The target is the carboxypeptidase regulatory-like domain-containing protein from Gimesia.

Target sequence: MMKSIIYFLAMGALLLTGCGSGAEKLPELSDATGTILLDGKPLAGAQVSFEPQITNSVKAKASFGSTDEQGKFKLRYNATTDGVIPGKQIVRVSKLSGTNEEPGEEILPDKYNTQSTLTAEVTKEGPNDFTFDLKSK

Starting minibinder: SEEYEKELEREIARLELRGKLMAQQILLEEGEDTDGNVSVKVDPDNGTNTVYLAGNDSNGKFKSPKARKKIRKLRKRLRKAIRKARRKLQ

Co-folded model of the target and the binder:
Amino acid sequence: MMKSIIYFLAMGALLLTGCGSGAEKLPELSDATGTILLDGKPLAGAQVSFEPQITNSVKAKASFGSTDEQGKFKLRYNATTDGVIPGKQIVRVSKLSGTNEEPGEEILPDKYNTQSTLTAEVTKEGPNDFTFDLKSK
Amino acid sequence: SEEYEKELEREIARLELRGKLMAQQILLEEGEDTDGNVSVKVDPDNGTNTVYLAGNDSNGKFKSPKARKKIRKLRKRLRKAIRKARRKLQ
């Protein structure tokens, strides 16, 4: 019986996959909030993304939020962490007509989403609070 | 024709962005932590699509069965939407 062989085969391989409480390292993040207006009025239920424009980042992960009844949003990096990778951002805003079951068309012009010209500068020091007054035309 | 192809490309871009934003909302609500960007790619010829993380782990799966189900449902809706758009534009 080759007891010693079985001993180190069993111990060596099995624990590595379950051992990490490690979460990935989070990048440096800054809080960012803002307000979306459409024709001067708060736009509720809009989806907002901040996409970092970093040339040398291995992970330029976007941050996301949605607007409340007062048009206010707070950006989240992931499900447990708020914030945005600092730097220049392309900002995209989208709102669909209709319902979740039968979503309609995009109600905002392309220049705010697929062809966005919206930008923001998120600084490490803050504060990072932005207002975007969009036009429906 | 050429006008049809340009309009289809614009509609595909709108659908891909919509899919990305909806998928991202699902993942945040279901507690899925991702270390990369979510993206959606739609094949204009047959409406097939893929929702994946940056780095394109084709076998990468979301941990939550609920998130997987919602993403599968989203992919079906996107396929329907592109088929509808193609019929409307011709």
């Amino acid at each position: 019986m080759m007891k010693s062989i079985i001993y180190f085969l069993a111990m060596g391989a099995l624990l590595l996959t379950g051992c990490g409480s490690g979460a990935e390292k989070l990048p440096e993040l800054s809080d960012a909030t803002g307000t979306i207006l459409l024709d001067g009025k708060p736009l509720a239920g809009a989806q907002v993304s901040f996409e970092p424009q970093i040339t040398n980042s291995v992970k330029a992960k976007a941050s996301f939020g949605s607007t409340d009844e007062q048009g206010k949003f707070k950006l989240r990096y992931n499900a447990t962490t708020d914030g945005v990778i600092p730097g220049k951002q392309i900002v995209r805003v989208s709102k669909l007509s209709g319902t979740n079951e039968e979503p309609g068309e995009e109600i905002l012009p392309d220049k705010y989403n697929t062809q966005s010209t919206l930008t923001a500068e998120v600084t490490k020091e803050g504060p990072n609070d932005f207002t975007f007054d969009l036009k429906s035309k | 024709s050429e006008e049809y192809e340009k309009e289809l490309e614009r509609e595909i871009a709108r659908l891909e962005l919509r899919g990305k934003l909806m998928a991202q909302q699902i993942l945040l609500e279901e507690g899925e932590d991702t270390d990369g960007n979510v993206s959606v790619k739609v094949d204009p010829d047959n409406g097939t699509n893929t929702v994946y993380l940056a780095g394109n782990d084709s076998n990468g799966k979301f941990k939550s069965p609920k998130a997987r189900k919602k993403i599968r449902k989203l992919r079906k809706r996107l396929r329907k939407a592109i088929r509808k758009a193609r019929r409307k534009l011709q």

Every structure and binding outcome here is a computer prediction, not a measurement.

What happens if the binder takes L17F in its first helix, with T34D and D35N in the following loop? Computed binding goes down, and the starting design remains the parent. The binder's Leu17 lies against target Asn113 and Thr114, its Thr34 grazes target Lys61, and its Asp35 sits near the like-charged target Glu24. The mutant cannot be placed reliably on the target, and no single replacement can be blamed.

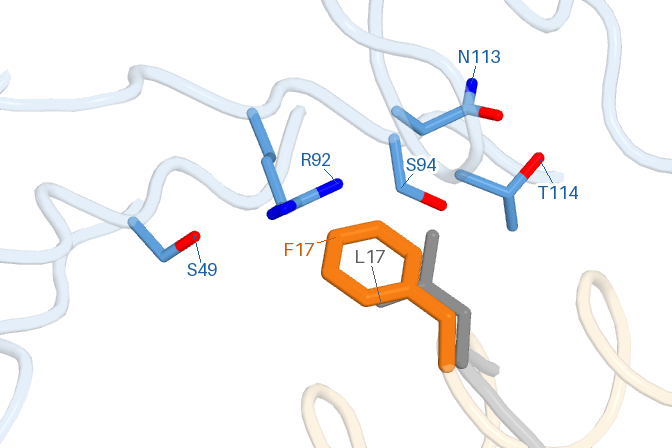
L17F near target Arg92, Asn113 and Thr114, with the old side chain gray, the new one orange and target residues blue. Dashes in these pictures mark polar contacts in a single prediction; the discussion ignores those that don't recur across predictions.

How about A13Y, also in the first helix? It is predicted to be strongly deleterious. Ala13 only brushes target Thr114, and with tyrosine no dependable binding arrangement emerges. Perhaps the ring is too bulky for this spot.

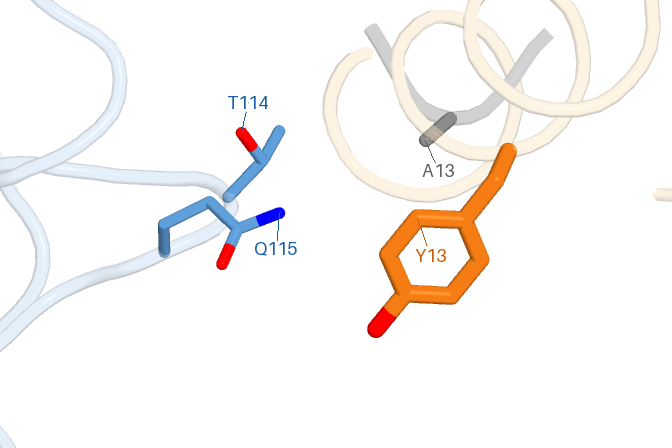
A13Y beside target Thr114 and Gln115.

What does G36E do in the loop? The predicted effect is positive, and this mutant becomes the parent. Either residue only skims target Lys61. Nearby, binder Thr34 gains a backbone hydrogen bond to that lysine, and binder Asn37 trades a hydrogen bond to target Ala60 for packing against Ala62 and Phe64, while binder Lys20 loses its salt bridge to target Glu51. Glutamate may steady the loop or complement the lysine's charge at a distance.

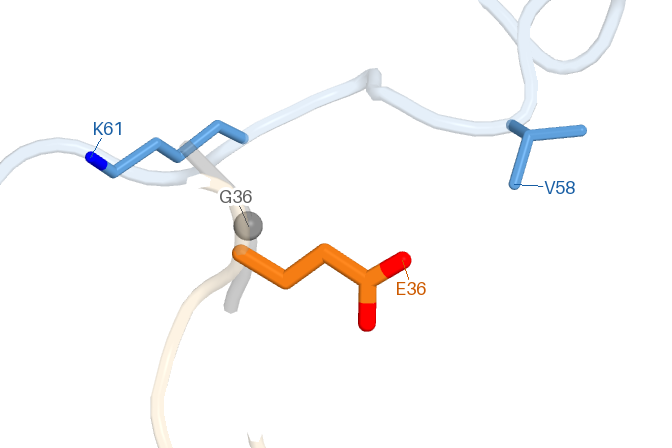
G36E with target Val58 and Lys61.

Does it matter which positive residue the first helix carries, as in R14K? It does: computed binding falls. Both residues form a salt bridge with target Asp110 and touch Thr114. The only loss is binder Asn37's contact with target Phe64, so the contacts explain little.

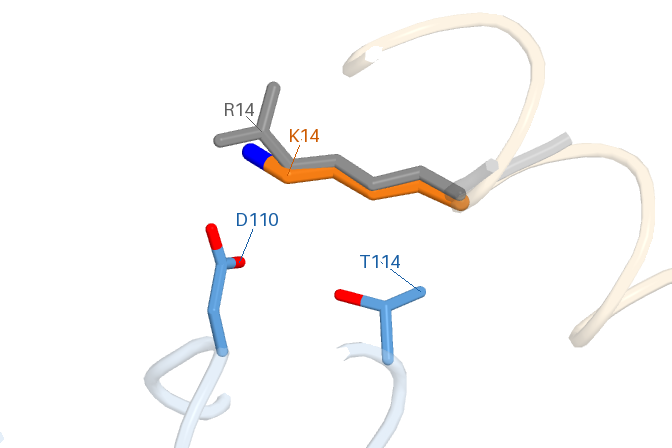
R14K with target Asp110 and Thr114.

What if a loop side chain grows by one methylene, through N37Q? The predicted effect is strongly negative. Asn37 nestles against target Lys61, Ala62 and Phe64 and hydrogen bonds to the Ala62 backbone, whereas glutamine hardly engages them. The longer side chain probably puts its amide out of register, and new contacts from binder Met22 to target Leu96 and Pro103 do not compensate.

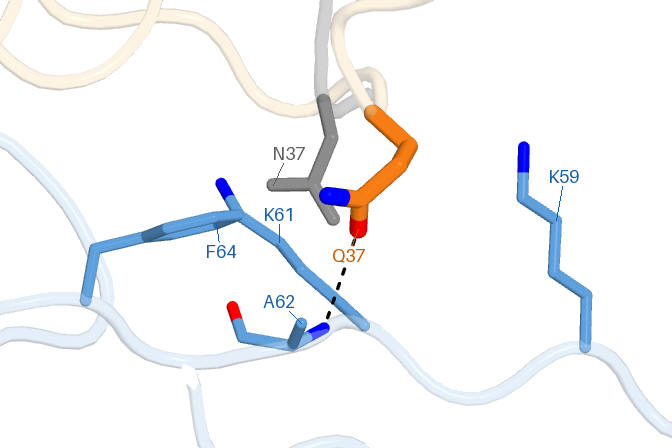
N37Q near target Lys61, Ala62 and Phe64, with the old binder laid onto the new pose.

And S39V, in the binder's first strand? Computed binding goes up, and the replacement is kept. Neither residue holds a contact with the target, but valine favors strands and may help position the adjoining loop. Binder Asp33 gains packing and a hydrogen bond to the backbone of target Thr80, and binder Lys20 recovers its salt bridge, although Thr34 and Asn37 give up their recently gained contacts.

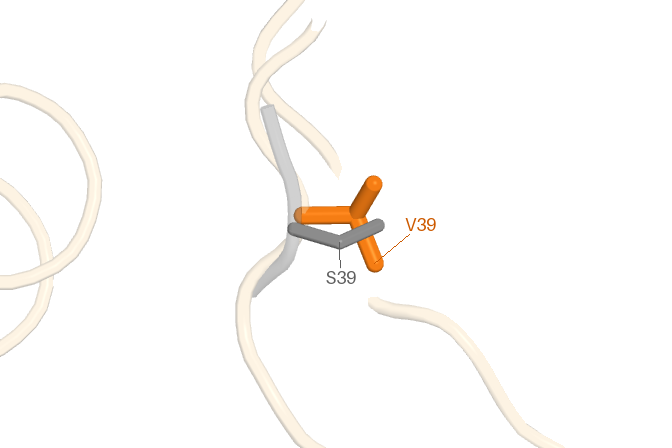
S39V, with no target residue close enough to be drawn.

What comes of reversing a loop charge with E32R? This is predicted to be highly deleterious. Glu32 makes glancing contact with target Ala79; arginine finds no lasting partner, and the binder shifts on the target. The reversal may disturb the loop beside binder Asp33.

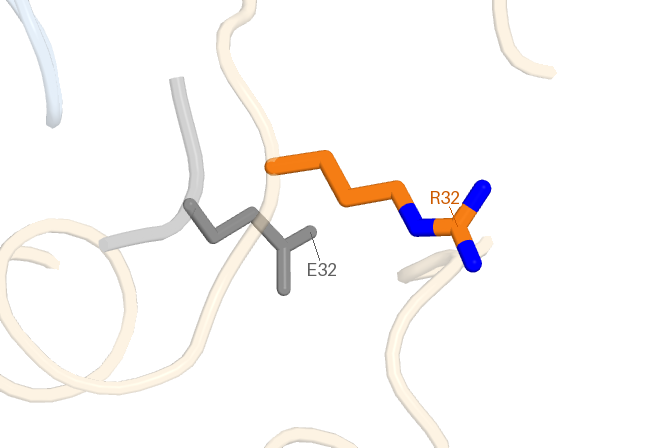
E32R, with no target residue near enough to show.

Suppose the first helix loses a charge, through R18Q? The replacement is predicted to be neutral, and the parent stays. Arginine's hydrogen bond to the backbone of target Gly104 disappears, but glutamine still rests on target Leu96, suggesting that the bond is dispensable.

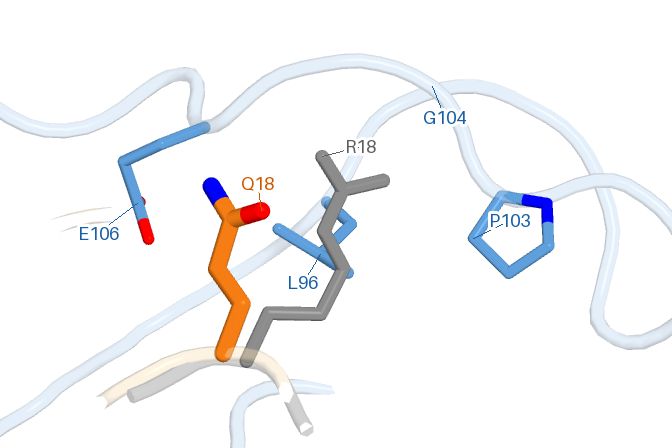
R18Q with target Leu96, Pro103, Gly104 and Glu106.

How do M22S and Q24S in the first helix fare alongside A54N in a loop? Computed binding drops sharply. Position 22 still grazes target Leu96, position 24 still meets target Phe64, and position 54 has no stable contact either way. Yet the binder moves, losing its Lys20 salt bridge and the hydrogen bonds from its Asp33 to target Ala79 and Thr80. The smaller serines may support the helix poorly, though the three effects cannot be separated.

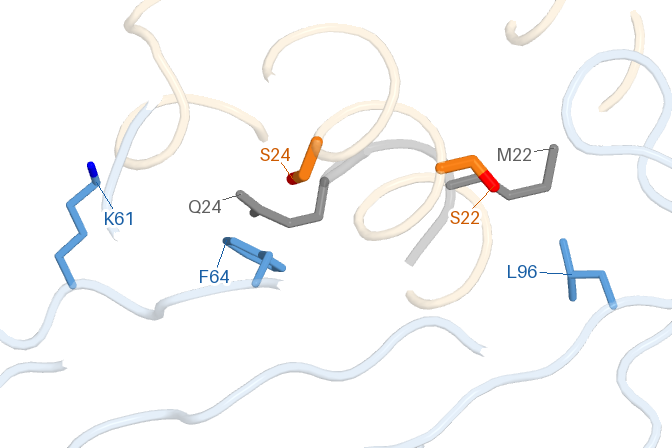
Q24S and M22S with target Lys61, Phe64 and Leu96.

What about a hydrophobic residue at one of those sites, Q24I? The predicted effect is large and negative. Isoleucine touches target Phe64 as glutamine does, but binder Lys20 loses target Glu51, and binder Asp33 loses its packing on target Asn78 and its bond to Ala79. A few new contacts along the helix do not offset this. A branched, nonpolar side chain may seat the helix differently.

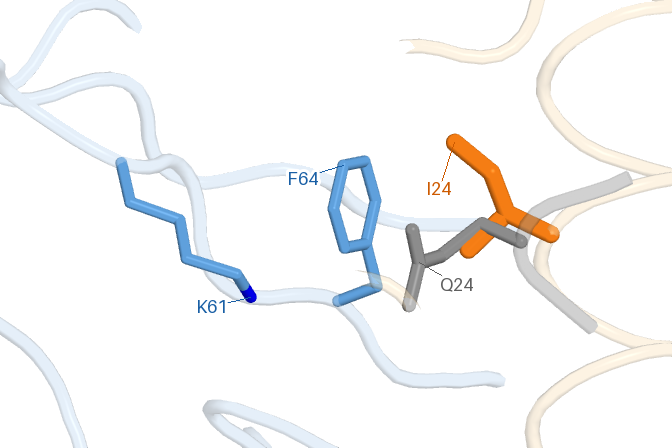
Q24I with target Lys61 and Phe64.

Back at position 13, what does A13Q bring? Computed binding is about unchanged, so alanine stays. A hydrogen bond to target Gln115 replaces packing against target Thr114, apparently an even trade. Flexible glutamine may fit where the rigid tyrosine ring does not.

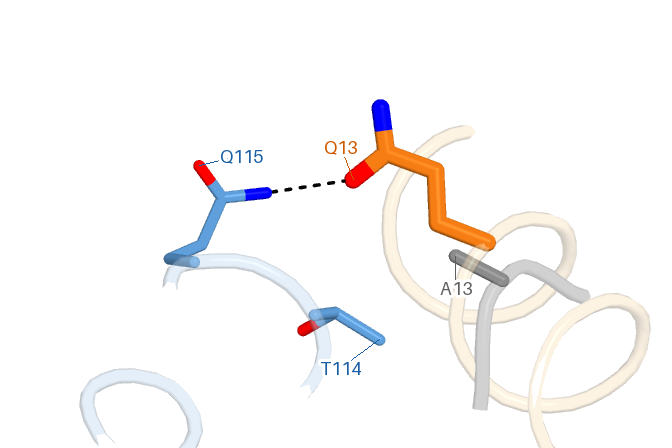
A13Q beside target Thr114 and Gln115.

With Val39 in place, what happens on restoring the loop's glycine, E36G? The reversal is predicted to be deleterious. Contact with target Lys61 remains marginal, but binder Leu28 loses target Arg76 and binder Asp33 loses target Asn78. This again suggests that glutamate helps indirectly, perhaps by limiting loop flexibility.

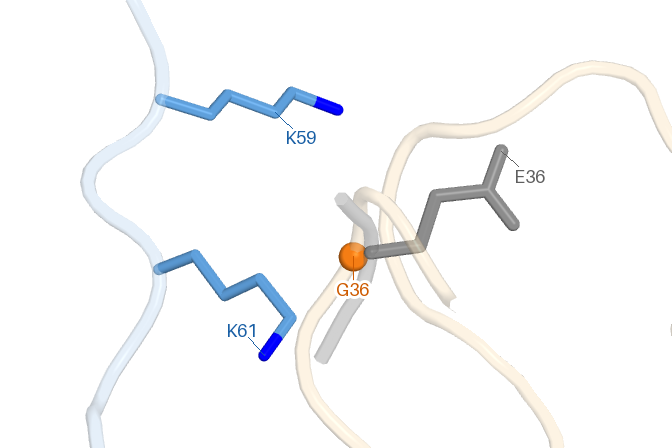
E36G with target Lys59 and Lys61.

How does the second helix respond to R77T? The predicted effect is neutral, and the parent is retained. Arg77 leans on target Pro103, while threonine makes no persistent contact, so this interaction seems to contribute little.

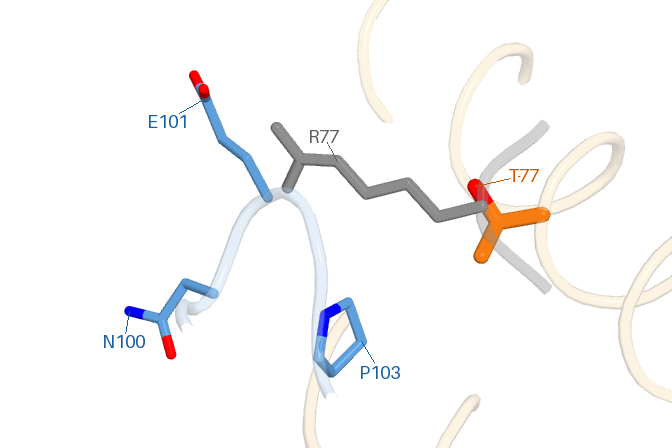
R77T with target Asn100, Glu101 and Pro103.

What of exchanging one hydrophobic residue for another, L28M, late in the first helix? It is predicted to be beneficial, giving a new parent. Methionine keeps leucine's contacts with target Arg76 and Asn78 and also reaches Ala79. Binder Asp35 gains a hydrogen bond to target Tyr77, while binder Leu17 loses target Arg92. The longer, unbranched chain probably follows this target loop more closely.

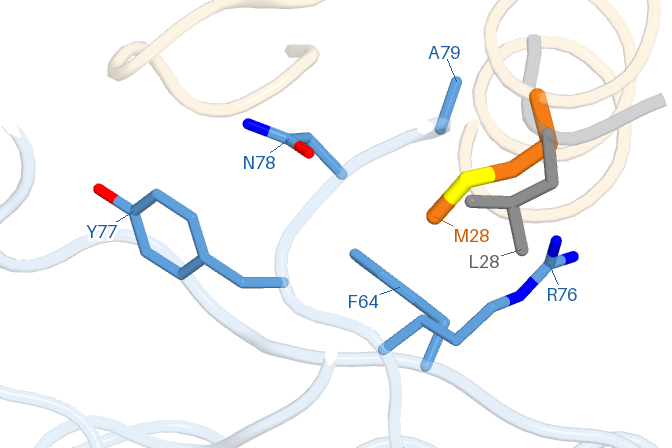
L28M with target Arg76, Tyr77, Asn78 and Ala79.

Where do R18E, Q24H and M28Q, all in the first helix, take the design? Computed binding goes far down. Positions 18 and 24 keep their respective contacts with target Leu96 and Phe64, but Gln28 retains only target Ala79. Binder Asp35 loses its bond to target Tyr77, although binder Gln25 gains one to target Gln47. Losing methionine's nonpolar packing is a plausible cause, but the other replacements may share responsibility.

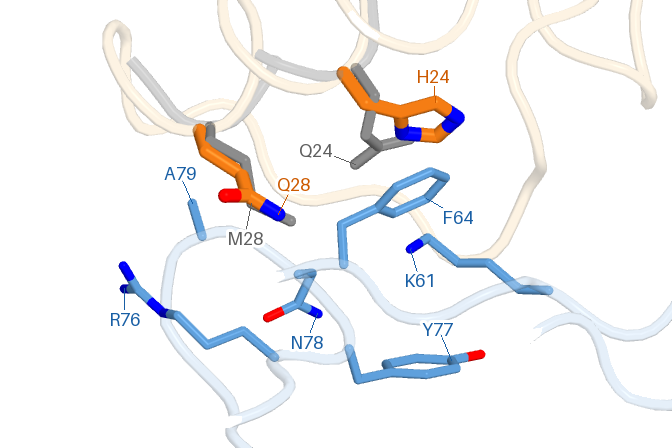
M28Q and Q24H with target Phe64, Arg76, Asn78 and Ala79.

And R18Q and L21F in that helix, combined with D35N in the loop? The predicted effect is positive, and all three pass into the parent. Leu21 touches target Gln47 and Phe64; phenylalanine adds Val48, Ser49 and Ser94, spreading across the target's strands. Binder Gln18 keeps target Leu96, binder Asn35 keeps the bond to target Tyr77, and binder Leu17 regains target Arg92. The broad ring is an attractive explanation, especially as R18Q alone is neutral in an earlier parent, but D35N may also contribute.

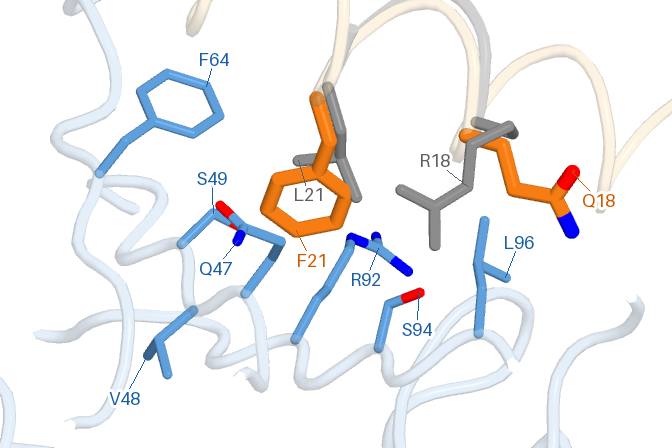
L21F and R18Q with target Gln47, Val48, Ser49, Phe64, Ser94 and Leu96.

Does V42I, in the first strand, make a difference? It is predicted to be neutral and is not kept. Neither side chain has a sustained contact with the target, and the binder seems to tolerate the extra carbon.

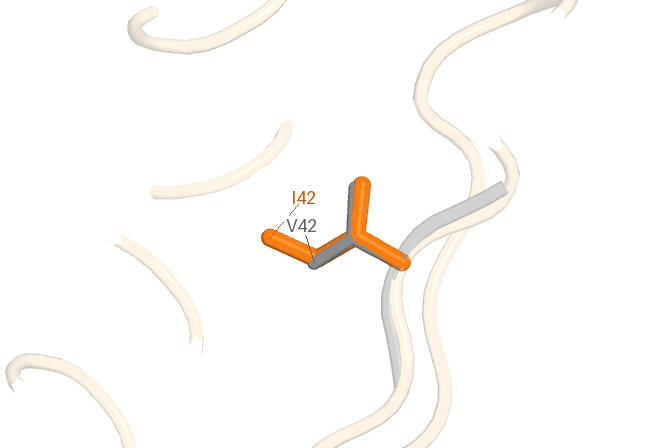
V42I, with no target residue within drawing range.

What follows from F21L in the first helix, with E36A and N56K in loops? The combination is predicted to be strongly deleterious. Leucine gives up target Val48, Ser49 and Ser94, while position 36 still skims target Lys61 and position 56 still lacks a steady partner. Scattered new contacts, and relief of the like-charge pairing between binder Asp57 and target Glu24, do not rescue it. The result fits a role for the ring and for Glu36 without isolating either.

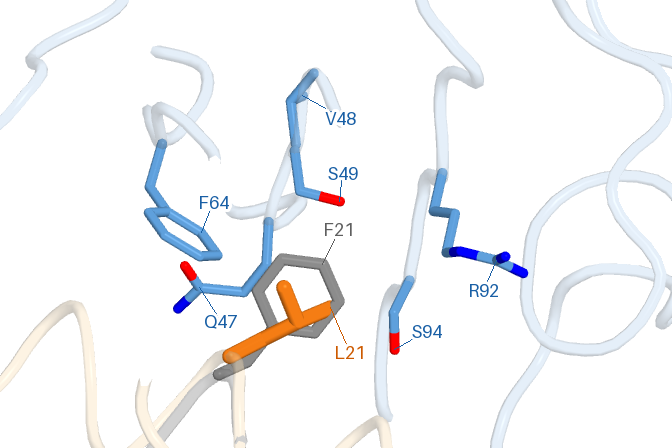
F21L with target Gln47, Val48, Ser49, Phe64 and Ser94.

The best design carries R18Q, L21F, L28M, D35N, G36E and S39V. Its computed binding is far better than that of the starting design, and its interface is predicted with confidence.

Final sequence: SEEYEKELEREIARLELQGKFMAQQILMEEGEDTNENVVVKVDPDNGTNTVYLAGNDSNGKFKSPKARKKIRKLRKRLRKAIRKARRKLQ

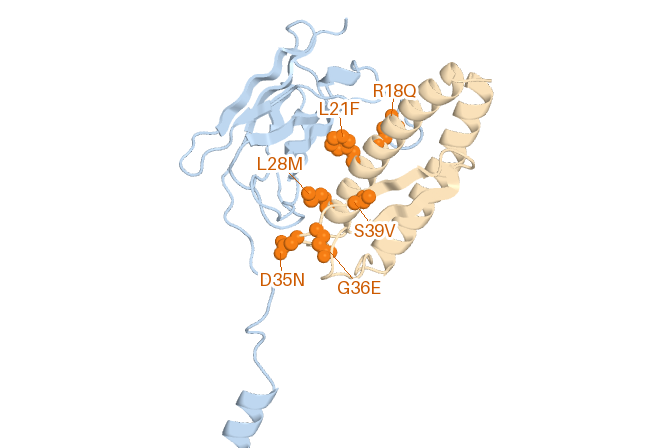
The whole final complex, with the target pale blue, the binder pale orange and side chains that differ from the start as orange spheres.

So what does this target want from a binder? The predictions favor a first helix with an aromatic ring at 21 over the target's strands, methionine at 28 against target Arg76, Asn78 and Ala79, leucine at 17, and glutamine at 24 beside target Phe64. Binder Arg14 and Lys20 supply positive partners for target Asp110 and Glu51, with arginine preferred over lysine at 14. In the binder's loop, they favor short polar side chains: Asp33 and Asn37 bond to the target's backbone, and Asn35 to target Tyr77. Glutamate at 36 and valine at 39 appear to help indirectly, while the arginines at 18 and 77 seem dispensable.

The predictions disfavor tyrosine at binder position 13, isoleucine at 24, arginine at 32, glycine at 36 and a longer amide at 37.